Nanobody variants against a Streptomyces SMI1/KNR4 family protein

The target is an SMI1/KNR4 family protein from Streptomyces: MELLRRQELAVDVEFYALWAEDADEADPGESPDPVEEGLLLSADRHLCIGTGGHTHQAAFVTEVWDEEPPQADVGAWEGSADAEWYCRSGEVMLWSYGGPSEPAIELGRSDTWWRVRVQVAGRRRVRELAQQEVPVGVERFLLQFWPA

The starting nanobody, numbered sequentially along the chain, is: QVQLVESGGGLVQPGGSLRLSCAASGFPIDSIGYYAVGWFRQAPGQGLEAVAAIYNFGGKTYYADSVKGRFTISRDNSKNTLYLQMNSLRAEDTAVYYCAALFDGYSLPPEDYDYWGQGTLVTVSS

Predicted structure:
Amino acid sequence: MELLRRQELAVDVEFYALWAEDADEADPGESPDPVEEGLLLSADRHLCIGTGGHTHQAAFVTEVWDEEPPQADVGAWEGSADAEWYCRSGEVMLWSYGGPSEPAIELGRSDTWWRVRVQVAGRRRVRELAQQEVPVGVERFLLQFWPA
Amino acid sequence: QVQLVESGGGLVQPGGSLRLSCAASGFPIDSIGYYAVGWFRQAPGQGLEAVAAIYNFGGKTYYADSVKGRFTISRDNSKNTLYLQMNSLRAEDTAVYYCAALFDGYSLPPEDYDYWGQGTLVTVSS
Repeated sequence: MELLRRQELAVDVEFYALWAEDADEADPGESPDPVEEGLLLSADRHLCIGTGGHTHQAAFVTEVWDEEPPQADVGAWEGSADAEWYCRSGEVMLWSYGGPSEPAIELGRSDTWWRVRVQVAGRRRVRELAQQEVPVGVERFLLQFWPA
Repeated sequence: QVQLVESGGGLVQPGGSLRLSCAASGFPIDSIGYYAVGWFRQAPGQGLEAVAAIYNFGGKTYYADSVKGRFTISRDNSKNTLYLQMNSLRAEDTAVYYCAALFDGYSLPPEDYDYWGQGTLVTVSS
């Protein structure tokens, strides 16, 4: 197994929700408004990522692997979820209600079904801090893609 | 089985230098699952003090005012190791130095989710 690409994204979140869209989609699909317990929802061809904070900037690390990555971080994650998702363009945009986050996530392959794993840390802490100010980089996500 | 193992402590004269190492196992030293990795110290009879840290997202560094310009934190991800280069050492730097992977803060007291090494003693004495 080999890590092919890694990116870091600072992602603005509103209303506890993000969703992943193929960069070729002009209209972001309907997104559920996940309550703080949801992490990953796959519906039709859309992925929704629930966050612990209503309004904040989350830290994302994205990884593209040639096959299923190892699970080495046993104690760090507050949650983990897997899904399958199709991407035609090979580029993914993370959306919130305020619009897409740049840069696009580069997958390196078009017309591919992907396994997607999301893992989260700092979810409880971001809830605690949001009472006083807009948290930055407290809720952290690892988002991994490999061909299905 | 997260483990952090410090080494490189010892006795040194004022103005001298030491390099501390912290070998991590069970997790990548740059894992975003941890907010920061860093060094803390505790002098005899004193509280725990944050010395230096690397924030895992973005890679910015933190230094306590007492060590700025003298100490340098770094990491080598291929060796899964965190370092503290300590130059121009003073008697006030005498302490047990701990490596830590901090779940959601670099200056907070230890929590159940944080991982700490057992410490390495640095003694600065003429």

All structures and binding outcomes here are computed predictions, not measurements.

The first mutant combines Ser31→Asp and Ile32→Asp in CDR1 with Phe57→Tyr in CDR2. Ser31 hydrogen-bonds to target Asp73, Ile32 sits against target Val61, Arg140 and Phe141, and Phe57 covers target Glu8, Leu9, Ala10 and Ala59. Adding these edits should make binding far weaker. No reliable pose emerges, so the cause is uncertain, though burying a charge at position 32 is a plausible one.

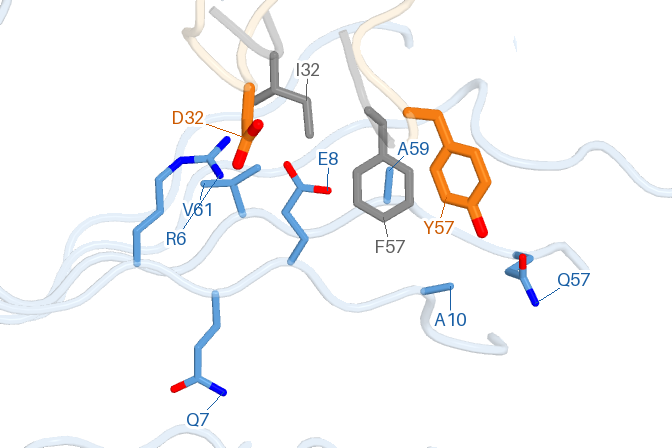
Phe57→Tyr and Ile32→Asp overlaid on the earlier pose near target Glu8, Ala59 and Val61, with old side chains gray, new ones orange and target residues blue. Dashes in these pictures mark polar contacts in a single prediction; only those that persist from model to model count as bonds in the text.

The start remains the incumbent, the best design so far. Gly58→Lys changes a CDR2 residue whose backbone hydrogen-bonds to target Glu8. Predicted affinity turns out much lower. The mutant cannot be placed with confidence; perhaps this spot needs glycine's small size or backbone freedom.

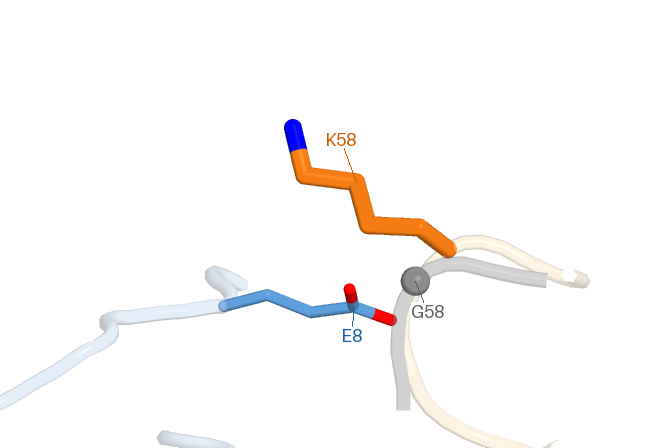
Gly58→Lys overlaid on the earlier pose beside target Glu8.

Next come Ile32→Asp, Gly33→Met and Tyr35→His in CDR1. All three original residues contact target Arg140, the first two with backbone hydrogen bonds. Under these edits, modelled binding is far worse. Again there is no dependable pose, and Ile32→Asp is a suspect without being isolated.

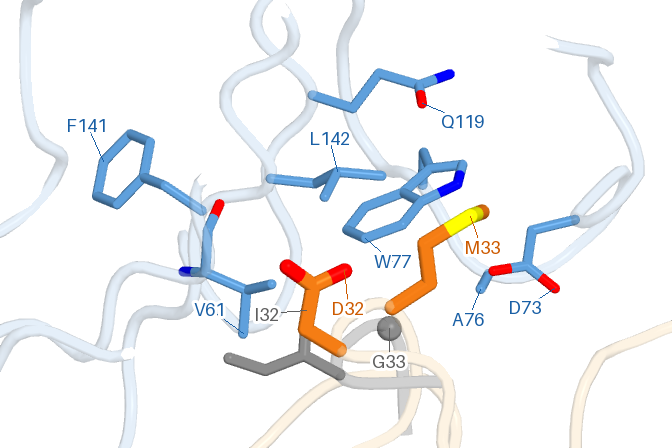
Ile32→Asp and Gly33→Met overlaid on the earlier pose near target Val61, Trp77 and Phe141.

Pro28→Ser and Gly33→Ala alter a CDR1 proline that grazes target Asp73 and the glycine bonded to target Arg140. When they enter the incumbent, predicted binding improves, and both are kept. Ser28 makes a backbone hydrogen bond to Asp73, while Ala33 retains the Arg140 bond and rests against target Trp77. Either the added bond or the methyl meeting an aromatic ring could explain the gain.

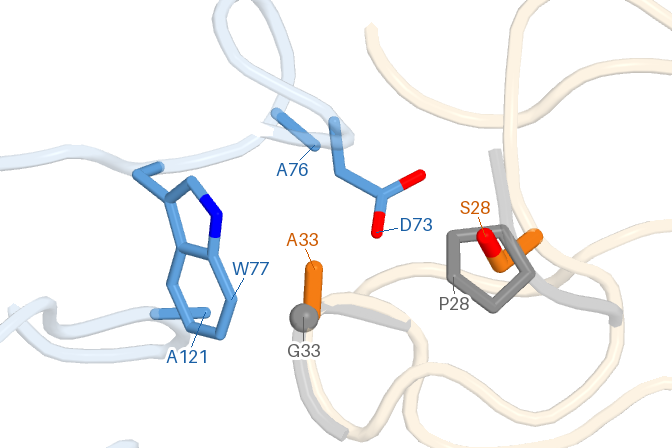
Gly33→Ala and Pro28→Ser with target Asp73 and Trp77.

In CDR3, one mutant carries Phe103→Leu, Tyr106→Gly and Tyr113→Phe. The Phe103 backbone bonds to target Arg140, Tyr106 leans on target Leu129, and Tyr113 brushes target Arg124. Together the edits shift computed binding favorably, and all three carry forward. Leu103 keeps the bond and contacts target Ala76, Gly106 only skims target Leu129 and Val138, and Phe113 has no lasting contact. Binder Gly105 gains a backbone hydrogen bond to target Arg125, so the loop may be settling more comfortably.

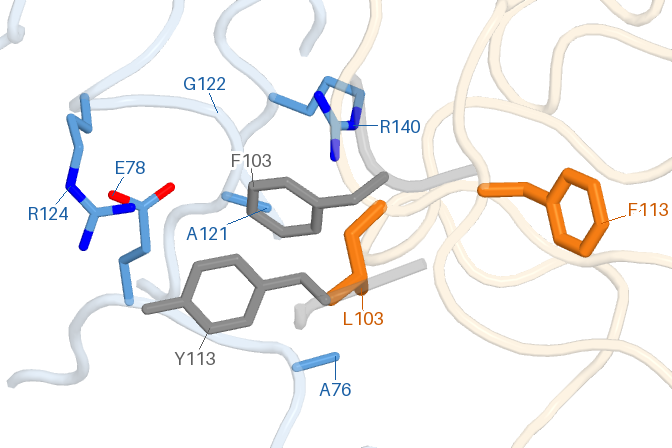
Phe103→Leu and Tyr113→Phe with target Ala76, Arg124 and Arg140.

Leu103→Phe reverses one of those edits, at the residue touching target Ala76 and Arg140. Restoring the ring should make binding weaker. Phenylalanine keeps both contacts and adds target Glu78 and Ala121, so the contacts alone don't explain why leucine is preferred.

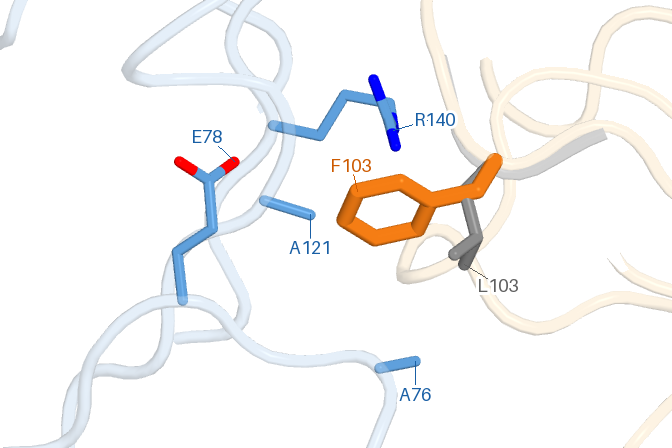
Leu103→Phe among target Ala76, Glu78, Ala121 and Arg140.

Phe27→Tyr and Gly105→Gln change a CDR1 residue that lightly touches target Asp73 and the CDR3 glycine bonded to target Arg125. Expected affinity comes out far lower. The pose shifts: Tyr27 lies against target Pro70, Gln71 and Ala72, binder Phe57 reaches target Val61, and Gln105 holds no stable contact. The new packing apparently cannot offset the displacement or the lost bond.

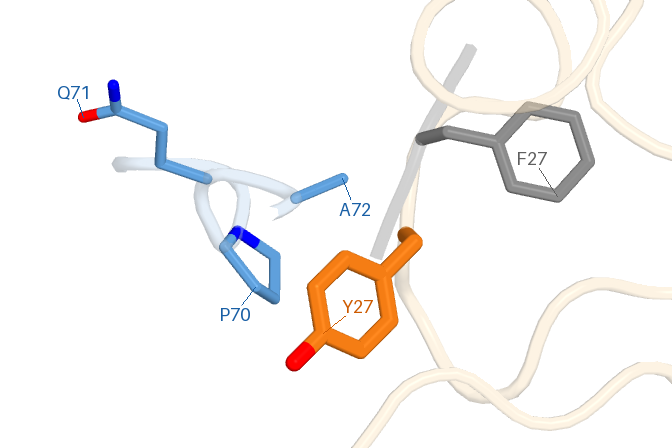
Phe27→Tyr near target Pro70, Gln71 and Ala72, with the old binder overlaid on the new pose.

Another mutant brings Ser31→Asp, Tyr34→Ile and Asp112→Tyr. In CDR1, Ser31 bonds to target Asp73 and Tyr34 rests on target Ala76, while Asp112 in CDR3 has no regular partner on the target. With these edits, predicted binding is much worse. Asp31 and Ile34 make only glancing contact and Tyr112 stays unengaged, although binder Phe27 and Tyr115 pick up target Val74. Losing the original CDR1 contacts probably matters, and Asp31 may be repelled by the target's acidic Asp73.

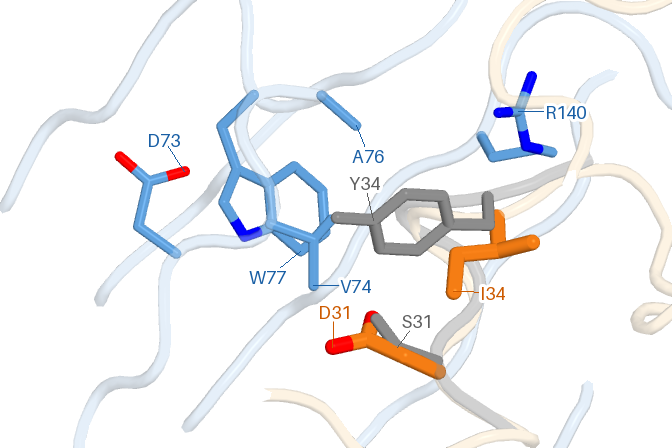
Tyr34→Ile and Ser31→Asp with target Asp73, Val74 and Ala76.

Phe57→Leu replaces the CDR2 ring that spans target Glu8, Leu9, Ala10, Ala59 and Phe60 in the incumbent. Once it is introduced, modelled binding declines sharply. Leucine reaches only Glu8 and Ala59, though binder Ala33 gains target Asp73. These target strands seem to need a broad, flat side chain, with hydrophobicity alone not enough.

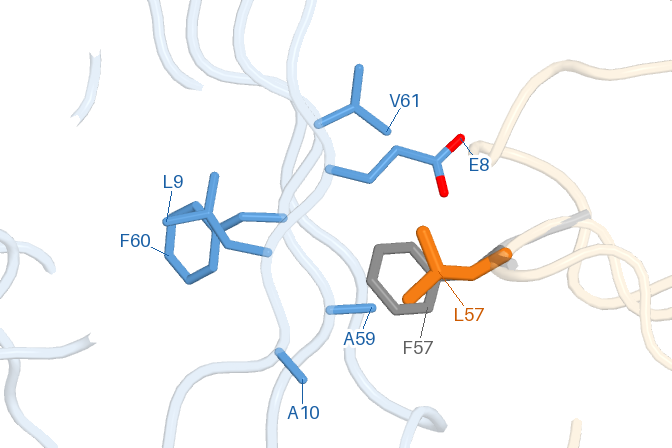
Phe57→Leu with target Glu8, Leu9, Ala10, Ala59 and Phe60.

Ala33→Arg lengthens the CDR1 residue contacting target Trp77 and Arg140. Placed in the incumbent, it shifts predicted binding very unfavorably. Arginine keeps those contacts and adds target Gly75 and Ala76, hydrogen-bonding to the latter's backbone. However, binder Tyr34 loses target Ala76 and binder Asp104 loses target Arg125, suggesting that the bulky side chain disturbs the fit elsewhere.

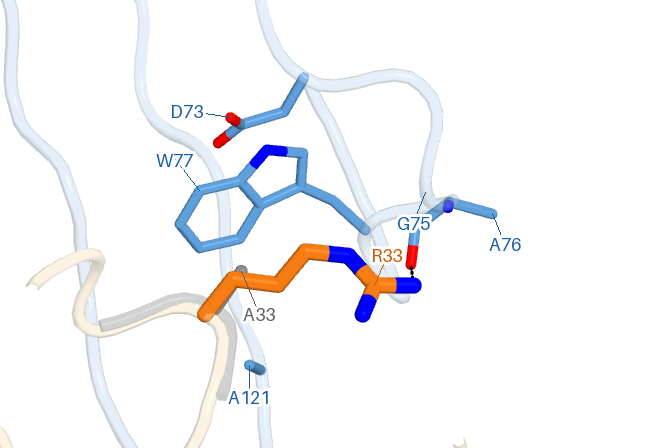
Ala33→Arg with target Gly75, Ala76 and Trp77.

Ser28→Asn, Ser31→Asn and Asp104→Asn replace both CDR1 serines bonded to target Asp73 and the CDR3 aspartate lying against target Arg125. Adding them should weaken binding greatly. Asn31 and Asn104 preserve their contacts, but Asn28 hardly reaches Asp73, binder Gly105 loses its Arg125 bond, and binder Phe57 leaves target Phe60. The lost bonds may be responsible, as may removing a negative charge beside an arginine.

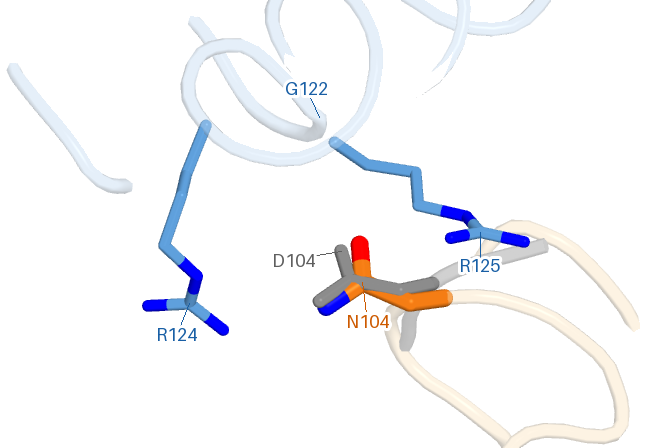
Asp104→Asn with target Gly122, Arg124 and Arg125.

Ser31→Asp, Tyr34→His and Tyr35→Phe alter CDR1 residues touching target Asp73, Ala76 and Arg140, respectively. Computed affinity following these edits is far lower. There is no trustworthy pose to interpret. Every mutant with Asp31 fares badly, which fits charge repulsion, but that edit never appears alone.

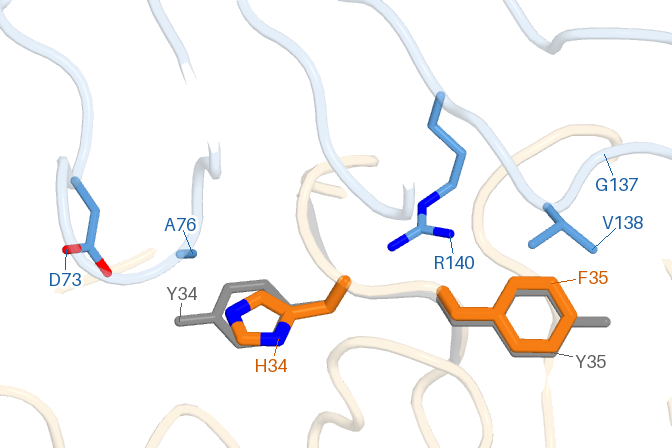
Tyr34→His and Tyr35→Phe with target Asp73, Ala76 and Arg140.

Gly105→Leu adds a side chain where the CDR3 backbone bonds to target Arg125. Under this edit, predicted binding is worse. Leucine meets target Val138, but the bond disappears and binder Phe57 loses target Phe60. Glycine probably permits the loop shape that the bond requires.

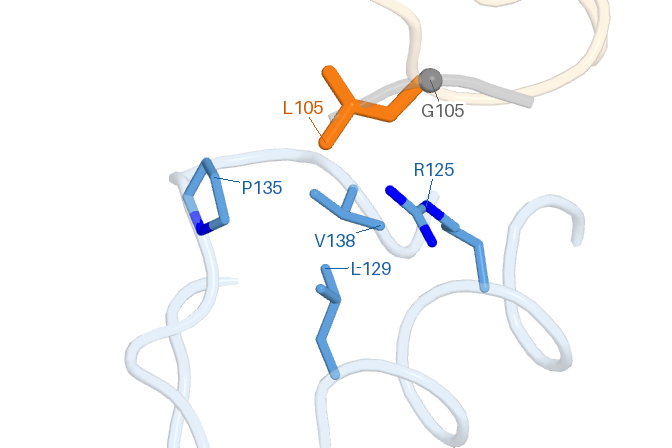
Gly105→Leu with target Arg125 and Val138.

Gly106→Pro changes the neighboring residue, which only skims target Leu129 and Val138. When it joins the incumbent, modelled binding improves, and the edit is kept. Proline nestles against target Leu129, Pro135 and Val138. Its compact ring likely suits this hydrophobic patch and may also stiffen the loop.

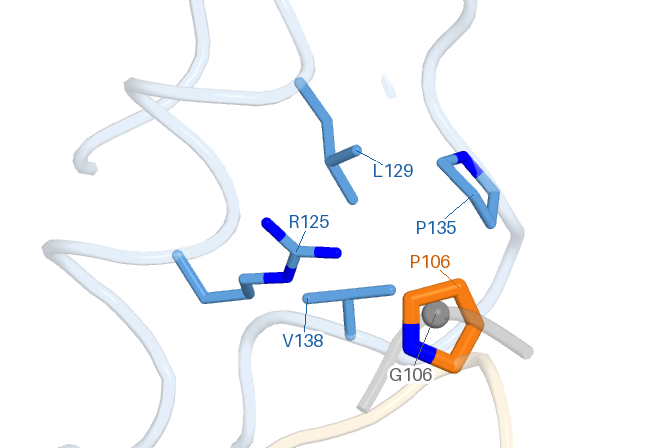
Gly106→Pro with target Leu129, Pro135 and Val138.

Ala33→Gly and Leu102→Asp change the CDR1 alanine on target Trp77 and a CDR3 leucine with no persistent target contact. The pair shifts expected binding unfavorably. Gly33 keeps the backbone bond to target Arg140 but loses Trp77, and Asp102 stays unengaged. The missing methyl is a likely cause, although the new charge could also unsettle CDR3.

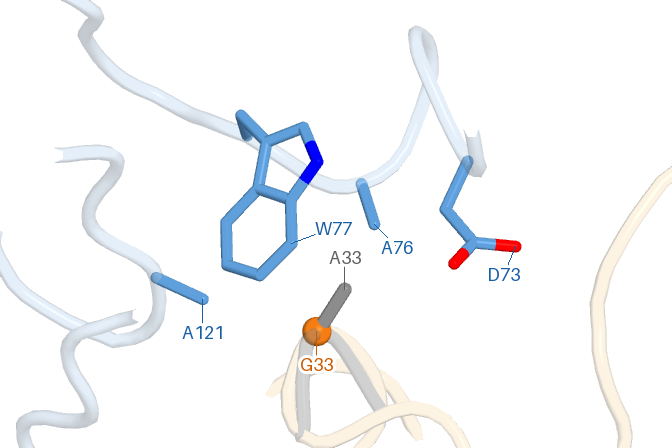
Ala33→Gly with target Ala76 and Trp77.

The best design overall carries Pro28→Ser, Gly33→Ala, Phe103→Leu, Tyr106→Pro and Tyr113→Phe. It has a confidently modelled interface and is predicted to bind far better than the start: QVQLVESGGGLVQPGGSLRLSCAASGFSIDSIAYYAVGWFRQAPGQGLEAVAAIYNFGGKTYYADSVKGRFTISRDNSKNTLYLQMNSLRAEDTAVYYCAALLDGPSLPPEDFDYWGQGTLVTVSS

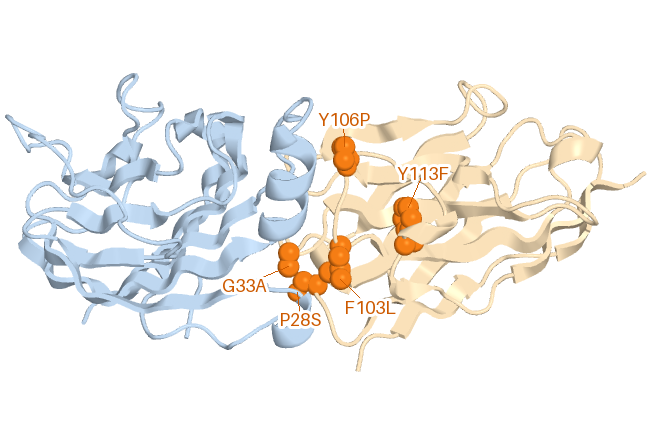
The final complex, with the target pale blue, the binder pale orange and side chains that differ from the start as orange spheres.

For this target, the predictions favor a CDR1 with serines at 28 and 31 bonding to target Asp73, a hydrophobic Ile32 against target Val61 and Phe141, and a small Ala33 on target Trp77. Binder Tyr34 and Tyr35 cover target Ala76 and Arg140, though neither is tested alone. In CDR2, they favor aromatic Phe57 across the target's strands, with Gly58 beside it.

In CDR3, they favor leucine over phenylalanine at 103, glycine at 105 for the backbone bond to target Arg125, and proline at 106 on the hydrophobic patch. Binder Asp104 also looks worth keeping, since it forms a salt bridge with target Arg140 in the final model despite lying near the like-charged target Glu78. The predictions argue against large side chains at 33, 58 and 105, against trading the ring at 57 for leucine, and, less certainly, against acidic residues at 31 and 32.